# Fitting a nanobody to the ATP-cone domain of NrdR

An arginine extends from a largely hydrophobic helical face on the ATP-cone domain of NrdR, a transcriptional repressor from Lachnoclostridium phytofermentans. That face is the target for a 112-residue nanobody (VHH). All structures and binding outcomes here are predictions from computed models of the interface, and none is a measurement.

Target sequence: LVVIKKDNNREPYDRSKIEAGVFRSCHKRPISVDQINALVDEVENTIFNLEEKEVPSNKIGEIVMDKLKSLDAVAYVRFASVYREFKDVNT

Starting nanobody: EVQLVESGGGLVQAGGSLRLSCVASGISIENLLLAWYRQPPGNERDWVATIKLEIIVIADSVKGRFTVSRDNAKNTLYLQMNSLEPEDTATYYCWDDKHDIWGQGTLVTVSS

Backbone model:
Amino acid sequence: LVVIKKDNNREPYDRSKIEAGVFRSCHKRPISVDQINALVDEVENTIFNLEEKEVPSNKIGEIVMDKLKSLDAVAYVRFASVYREFKDVNT
Amino acid sequence: EVQLVESGGGLVQAGGSLRLSCVASGISIENLLLAWYRQPPGNERDWVATIKLEIIVIADSVKGRFTVSRDNAKNTLYLQMNSLEPEDTATYYCWDDKHDIWGQGTLVTVSS
Repeated sequence: LVVIKKDNNREPYDRSKIEAGVFRSCHKRPISVDQINALVDEVENTIFNLEEKEVPSNKIGEIVMDKLKSLDAVAYVRFASVYREFKDVNT
Repeated sequence: EVQLVESGGGLVQAGGSLRLSCVASGISIENLLLAWYRQPPGNERDWVATIKLEIIVIADSVKGRFTVSRDNAKNTLYLQMNSLEPEDTATYYCWDDKHDIWGQGTLVTVSS
């Protein structure tokens, strides 16, 4: 699986980048490590169920934001504000 | 020093409206992640709404009745509460994510 970044560069999919972004957004929130891991698992499953060999990084970011919104509104807004401003928050 | 001060609470009849204010001092609110919480009597504090820049999220229980906004020139966060119900009775607090500070709260009582 390959991630297509906004500048059209390609890199292999890396779960740890998603994990880092989610952990950062959940800093000091009442969210357990198990909840974070479950969310990242759901994101990963959603990406792989697209059954595509290449996925845009902004699509990955949207999947993460959708799952975060259901988990914690503050974490969601933290992630969304960084993601949309810098457009490369760990895809 | 950074402070948040809520105001605008009071007694209101069911179906009425109130606008709460949270005035910040010592910081600019323009880029802050700010939130409204409420604590009903004898209950835990519940999240109500969050705002940062153009990103707004409102709790499902009050969606369509409450809106949140800010006025950067007045350094003030607002919570507009419409169609108030007795279940909305609570002390309302504003919260600043960056500094992890709370206001002292403003009491809203909704009578039937």

Numbering is sequential along each chain and follows no antibody scheme. The arginine is the target's Arg78, which forms a salt bridge with the binder's Asp97. The binder's Leu33, Trp47, Thr50, Ile55, Val57 and Trp95 cover the target's helical surface from Ala73 to Ser81.

Every substitution is in the binder. Each mutant is compared with the baseline, the best design so far.

## 1. K52N

Problem: What happens when Lys52 in CDR2 becomes asparagine?

Solution: The mutant comes out behind in the prediction and is dropped. Lys52 both hydrogen-bonds to the target's Ser81 and rests against it, while the shorter Asn52 keeps only the hydrogen bond. That bond alone apparently does not make asparagine an adequate replacement.

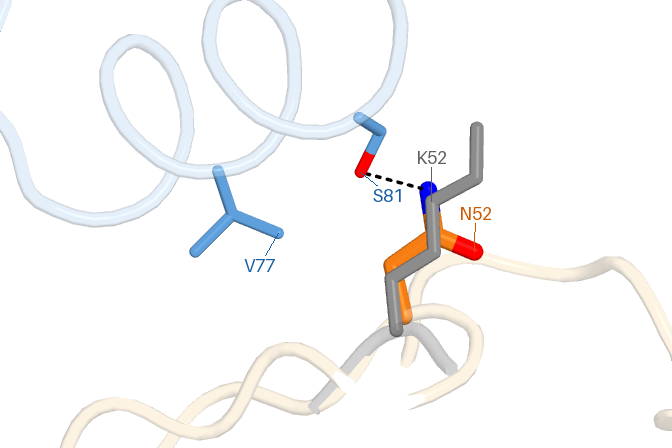
K52N near the target's Val77 and Ser81, with the old side chain gray, the new one orange and target residues blue. Only one of the repeated predictions is pictured each time, with dashes for its possible hydrogen bonds; the discussion ignores those that don't recur across predictions.

## 2. I55P and D97E

Problem: How does the binder fare with proline at 55 in CDR2 and glutamate at 97 in CDR3?

Solution: It comes out far behind in the prediction, with no reliable binding position. In the baseline, which stays, Ile55 covers the target's Val77, Ala80 and Ser81, and Asp97 pairs with Arg78. Proline could distort the loop, and the longer glutamate could misplace the charge. Either might be responsible.

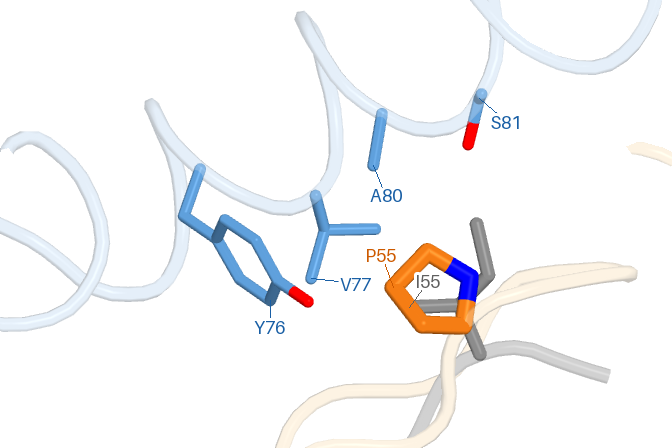
I55P beside the target's Tyr76, Val77, Ala80 and Ser81.

## 3. L33R

Problem: What does arginine do in place of Leu33 in CDR1?

Solution: Predicted binding falls far behind, and the mutant, which cannot be placed with confidence, is discarded. Leu33 lies against the target's Val74, Val77 and Arg78. Arginine would put a positive charge among hydrophobic side chains and beside another positive charge, a likely mismatch on both grounds.

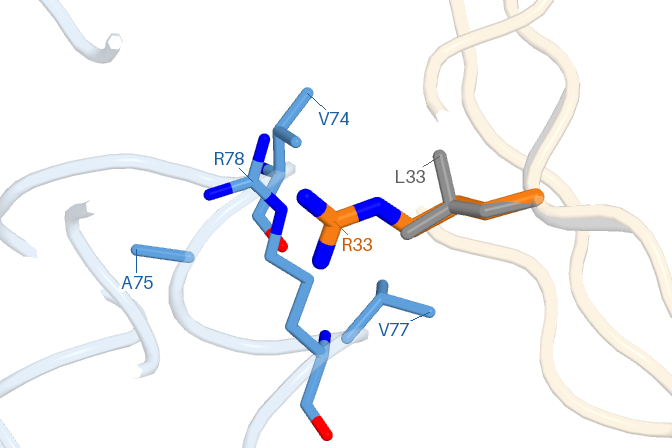
L33R laid onto the baseline's pose, with the target's Val74, Ala75, Val77 and Arg78.

## 4. T50P

Problem: How does proline compare with Thr50 in CDR2?

Solution: Proline comes out ahead in the prediction, and T50P enters the baseline. Thr50 touches the target's Val77, whereas Pro50 also reaches Ala73. Its nonpolar ring plausibly suits these small hydrophobic residues. The gain comes even though the binder's Lys52 loses its hydrogen bond to Ser81.

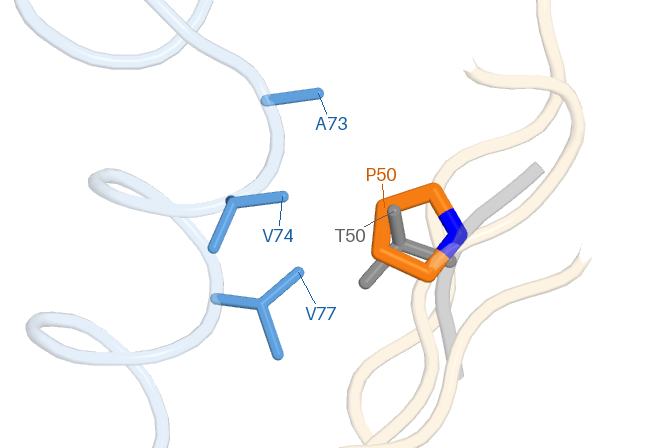
T50P with the target's Ala73, Val74 and Val77.

## 5. K52R

Problem: With Pro50 in place, what follows from exchanging Lys52 for arginine?

Solution: The prediction is about level, so lysine stays. Arg52 keeps the contact with the target's Ser81 and restores the hydrogen bond, while the binder's Ile55 gains contact with Tyr76. These additions bring no clear benefit.

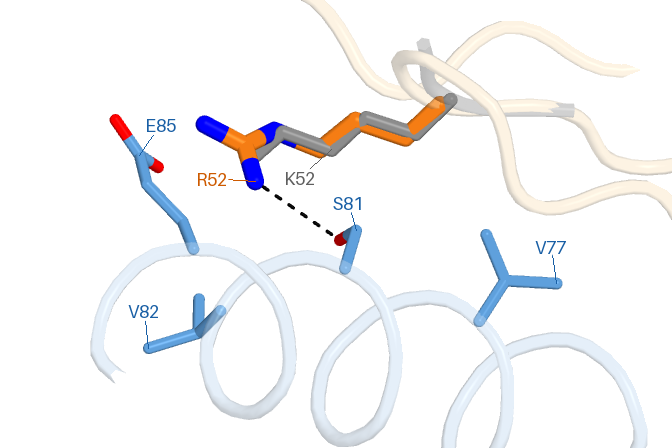
K52R near the target's Val77, Ser81, Val82 and Glu85.

## 6. P50V and K52A

Problem: What is the effect of valine at 50 together with alanine at 52?

Solution: The mutant roughly ties in the prediction and is not kept. Val50 holds the target's Val77 but loses Ala73, and Ala52 only grazes Val77 and Ser81. The binder's Val57 shifts its contact from Ala73 to Val77. A long side chain at 52 thus seems dispensable, at least alongside Val50.

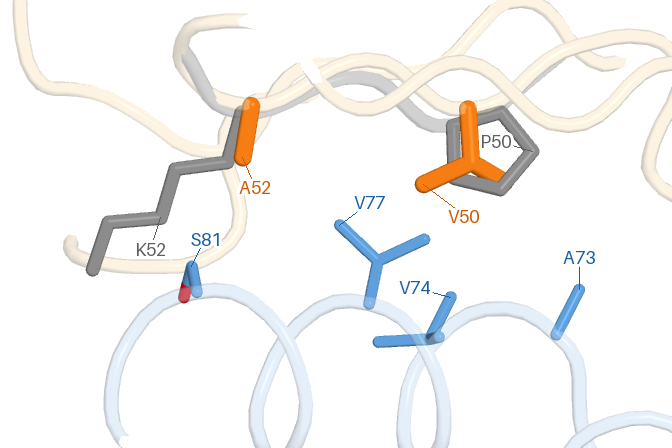
P50V and K52A with the target's Ala73, Val74, Val77 and Ser81.

## 7. E30S

Problem: Does replacing Glu30 in CDR1 with serine change anything?

Solution: Predicted binding is essentially unchanged, and so is the baseline. Neither side chain makes lasting contact with the target, which probably explains why the lost charge goes unnoticed.

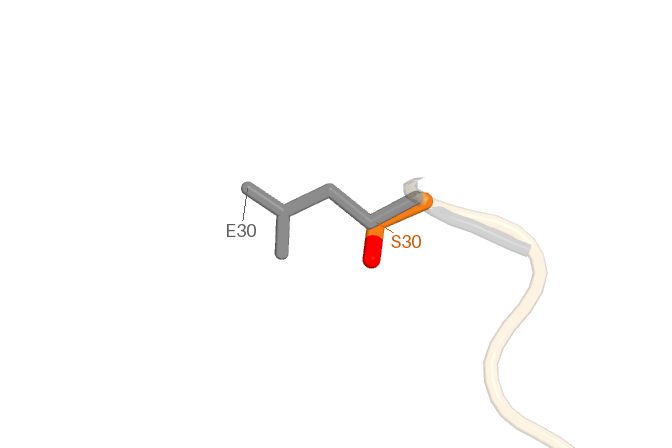
E30S, with no target residue close enough to draw.

## 8. E54R

Problem: What comes of reversing the charge of Glu54 in CDR2?

Solution: The two designs finish about even in the prediction, and glutamate remains. In the current baseline, Glu54 leans on the target's Arg84 and forms a salt bridge with it. Arg54 lies against Glu85 instead. With opposite charges side by side on the target, either residue may find an acceptable neighbor.

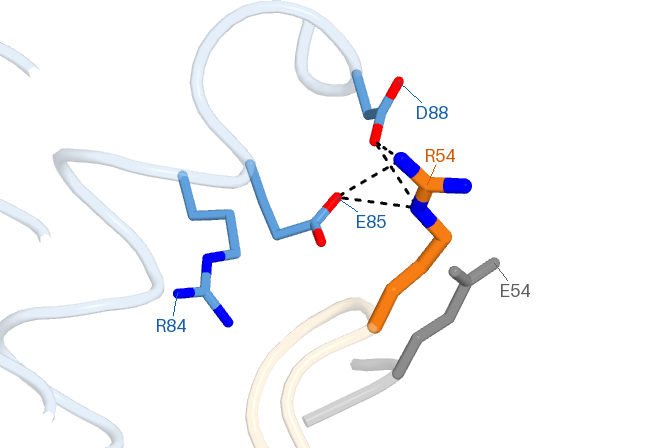
E54R with the target's Arg84, Glu85 and Asp88.

## 9. D97R

Problem: And what comes of reversing the charge of Asp97 in CDR3?

Solution: This mutant comes out far behind in the prediction and is set aside, with no dependable model of its complex. The substitution removes the acid that pairs with the target's Arg78 and introduces a bulkier, positive side chain. Repulsion probably compounds the loss of the salt bridge.

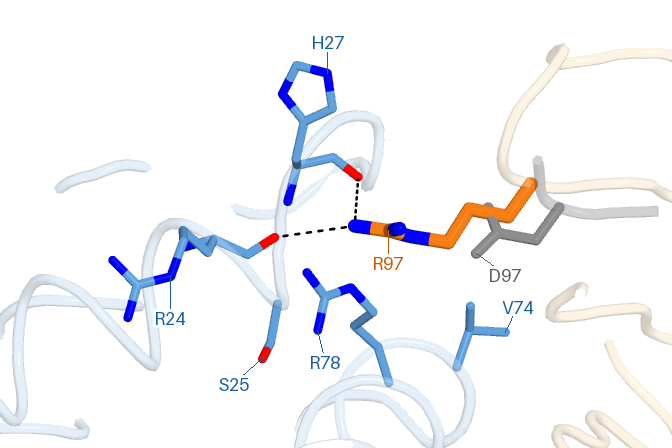
D97R with the target's Arg24, Ser25, His27, Val74 and Arg78.

## 10. P50V and K52T

Problem: How does valine at 50 perform when paired with threonine at 52?

Solution: The pair comes out behind in the prediction, leaving the baseline intact. Val50 retains the target's Ala73 and Val77, but Thr52 only brushes Val77 and Ser81. Elsewhere, the binder's Leu33 loses Arg78 and its Val57 loses Ala73. Mutant 6 differs only in having alanine at 52, so threonine is the likely cause, perhaps because its branched side chain shifts the loop.

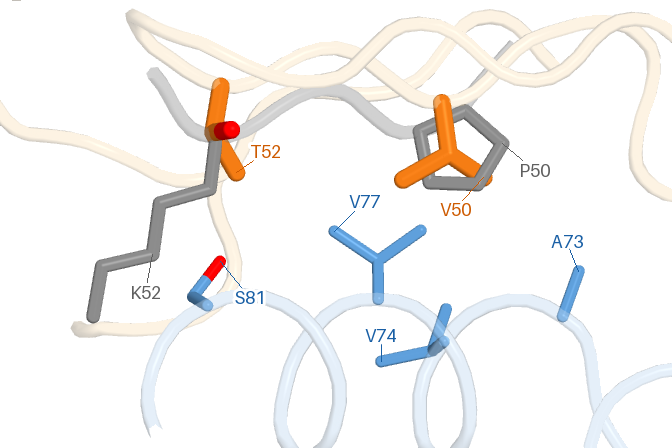
P50V and K52T with the target's Ala73, Val74, Val77 and Ser81.

## 11. E54N and I55M

Problem: Where do asparagine at 54 and methionine at 55 leave the design?

Solution: They leave it behind in the prediction, and neither is kept. Asn54 gives up the salt bridge and scarcely reaches the target's Arg84. Met55 keeps Ala80 and Arg84 and adds Tyr76, but loses Ile55's contacts with Val77 and Ser81. Mutant 8 tolerates losing the same salt bridge, which casts suspicion on methionine without isolating it.

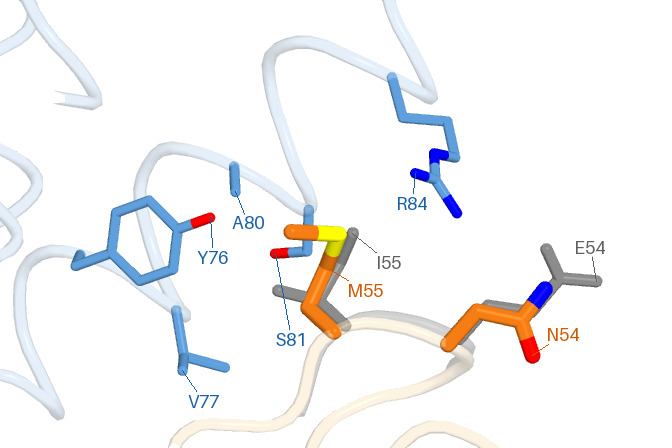
E54N and I55M with the target's Tyr76, Val77, Ala80, Ser81 and Arg84.

## 12. V57F and D97W

Problem: What do two aromatic residues, phenylalanine at 57 in CDR2 and tryptophan at 97, do to the design?

Solution: The mutant lands far behind in the prediction, without a trustworthy pose, and is dropped. Val57 sits against the target's Lys69, Ala73 and Tyr76, where phenylalanine might be crowded. Tryptophan cannot replace Asp97's salt bridge to Arg78. That loss could be enough, so phenylalanine's own effect is unknown.

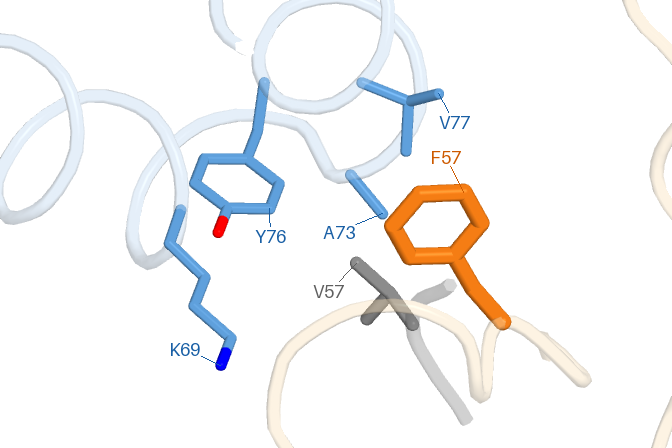
V57F laid onto the baseline's pose, with the target's Lys69, Ala73, Tyr76 and Val77.

## 13. K52R and V57L

Problem: How does arginine at 52 fare in combination with leucine at 57?

Solution: The combination comes out ahead in the prediction, and both substitutions join Pro50 in the baseline. Arg52 adds a hydrogen bond to the target's Ser81. Leu57 meets Lys69, Ala73 and Tyr76, just as valine does. Since K52R alone is level in mutant 5, leucine appears to supply the gain, alone or in concert with arginine. Its extra carbon may fill the same space more closely.

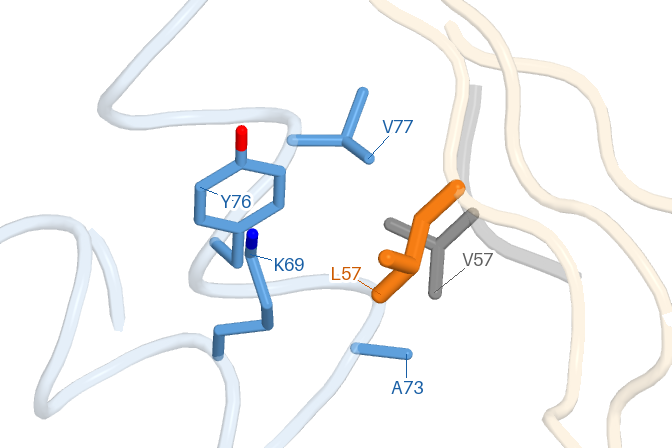
V57L with the target's Lys69, Ala73, Tyr76 and Val77.

## 14. P50M and R52Q

Problem: What happens with methionine at 50 and glutamine at 52?

Solution: The prediction shows little difference, so Pro50 and Arg52 stay. Met50 adds the target's Val74 to Ala73 and Val77. Gln52 keeps the contact and hydrogen bond with Ser81 and adds a backbone hydrogen bond. The binder's Leu57 gains Val77, but its Leu33 loses Val74, so the mutant may largely be redistributing contact over the same surface.

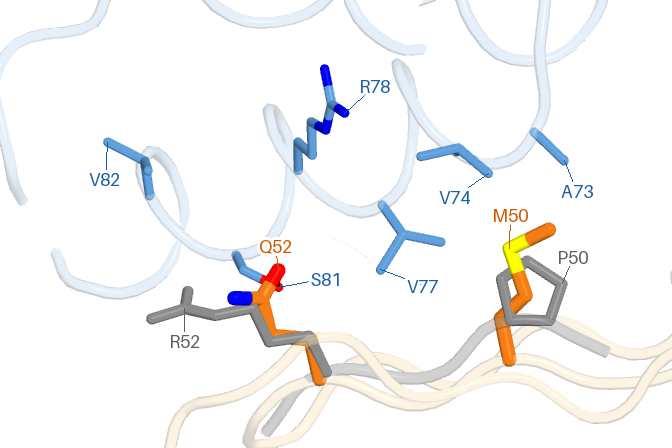
P50M and R52Q with the target's Ala73, Val74, Val77, Arg78, Ser81 and Val82.

## 15. L33K and I55V

Problem: How do lysine at 33 and valine at 55 compare with the baseline?

Solution: They come out far behind in the prediction, with no convincing binding position, and are discarded. Lysine brings positive charge to Leu33's place against the target's Val74, Val77 and Arg78. Valine shortens Ile55, which here covers Tyr76, Val77, Ala80 and Ser81. The resemblance to L33R points toward lysine, though valine may contribute.

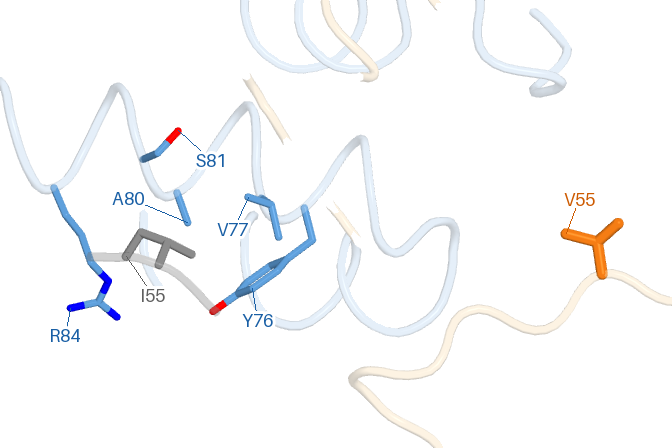
I55V laid onto the baseline's pose, with the target's Tyr76, Val77, Ala80, Ser81 and Arg84.

## 16. I51T and L53F

Problem: What is the result of threonine at 51 and phenylalanine at 53, both in CDR2?

Solution: This mutant comes out ahead in the prediction and becomes the baseline. Thr51, like isoleucine, only skims the target's Val77. Phe53, like leucine, rests against Glu85. The unchanged partners do not explain the gain, and neither substitution is tested alone.

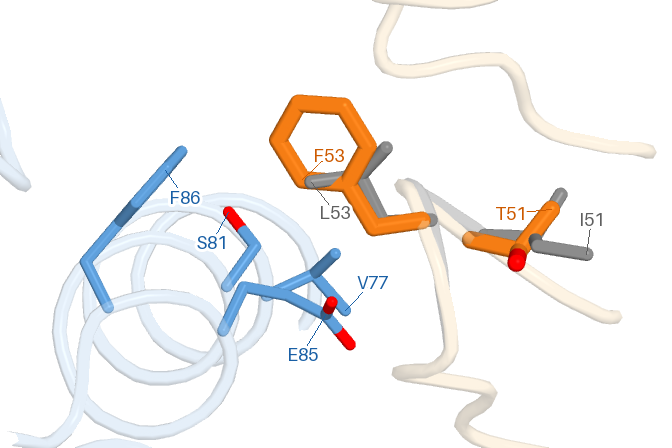
I51T and L53F with the target's Val77, Ser81, Glu85 and Phe86.

## The best design

Mutant 16 is the best overall, carrying T50P, I51T, K52R, L53F and V57L, all in CDR2. It comes out far ahead of the starting nanobody in the prediction, although confidence in its modeled interface is only moderate.

Final nanobody: EVQLVESGGGLVQAGGSLRLSCVASGISIENLLLAWYRQPPGNERDWVAPTRFEIILIADSVKGRFTVSRDNAKNTLYLQMNSLEPEDTATYYCWDDKHDIWGQGTLVTVSS

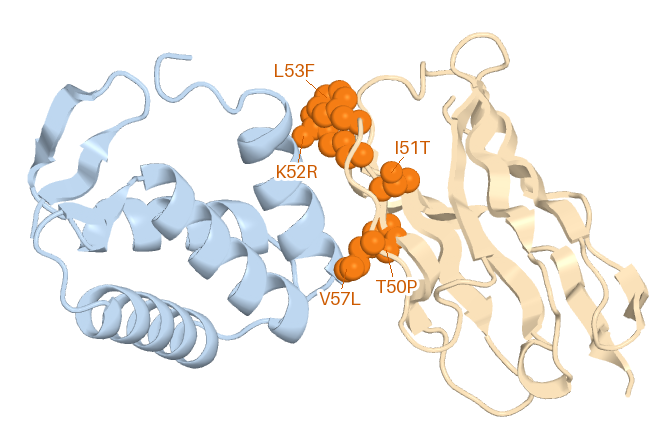
The whole final complex, with the target pale blue, the binder pale orange and side chains that differ from the start as orange spheres.

## What this target wants from a binder

The predictions favor hydrophobic cover for the target's helical face. Leu33 lies over Val74, Val77 and Arg78, Pro50 over Ala73 and Val77, Ile55 over Val77, Ala80, Ser81 and Arg84, and Leu57 over Lys69, Ala73 and Tyr76. The binder's Trp47 and Trp95 contact Ala73 and Val74 respectively, but are never varied. The predictions also favor Asp97 opposite Arg78: every mutant replacing it falls far behind, even the one pairing glutamate with I55P.

Other binder positions allow more choice. Position 50 accepts nonpolar valine or methionine in certain combinations. Arg52 hydrogen-bonds to the target's Ser81, though that bond alone brings no clear gain. Phe53, against Glu85, is favored together with Thr51. Position 54 tolerates either charge, and the final Glu54 sits near the like-charged Glu85.

The predictions disfavor positive charge at 33 or 97, and asparagine or threonine at 52 in the settings tried. Every mutant that replaces Ile55 also comes out behind, though always with another substitution present.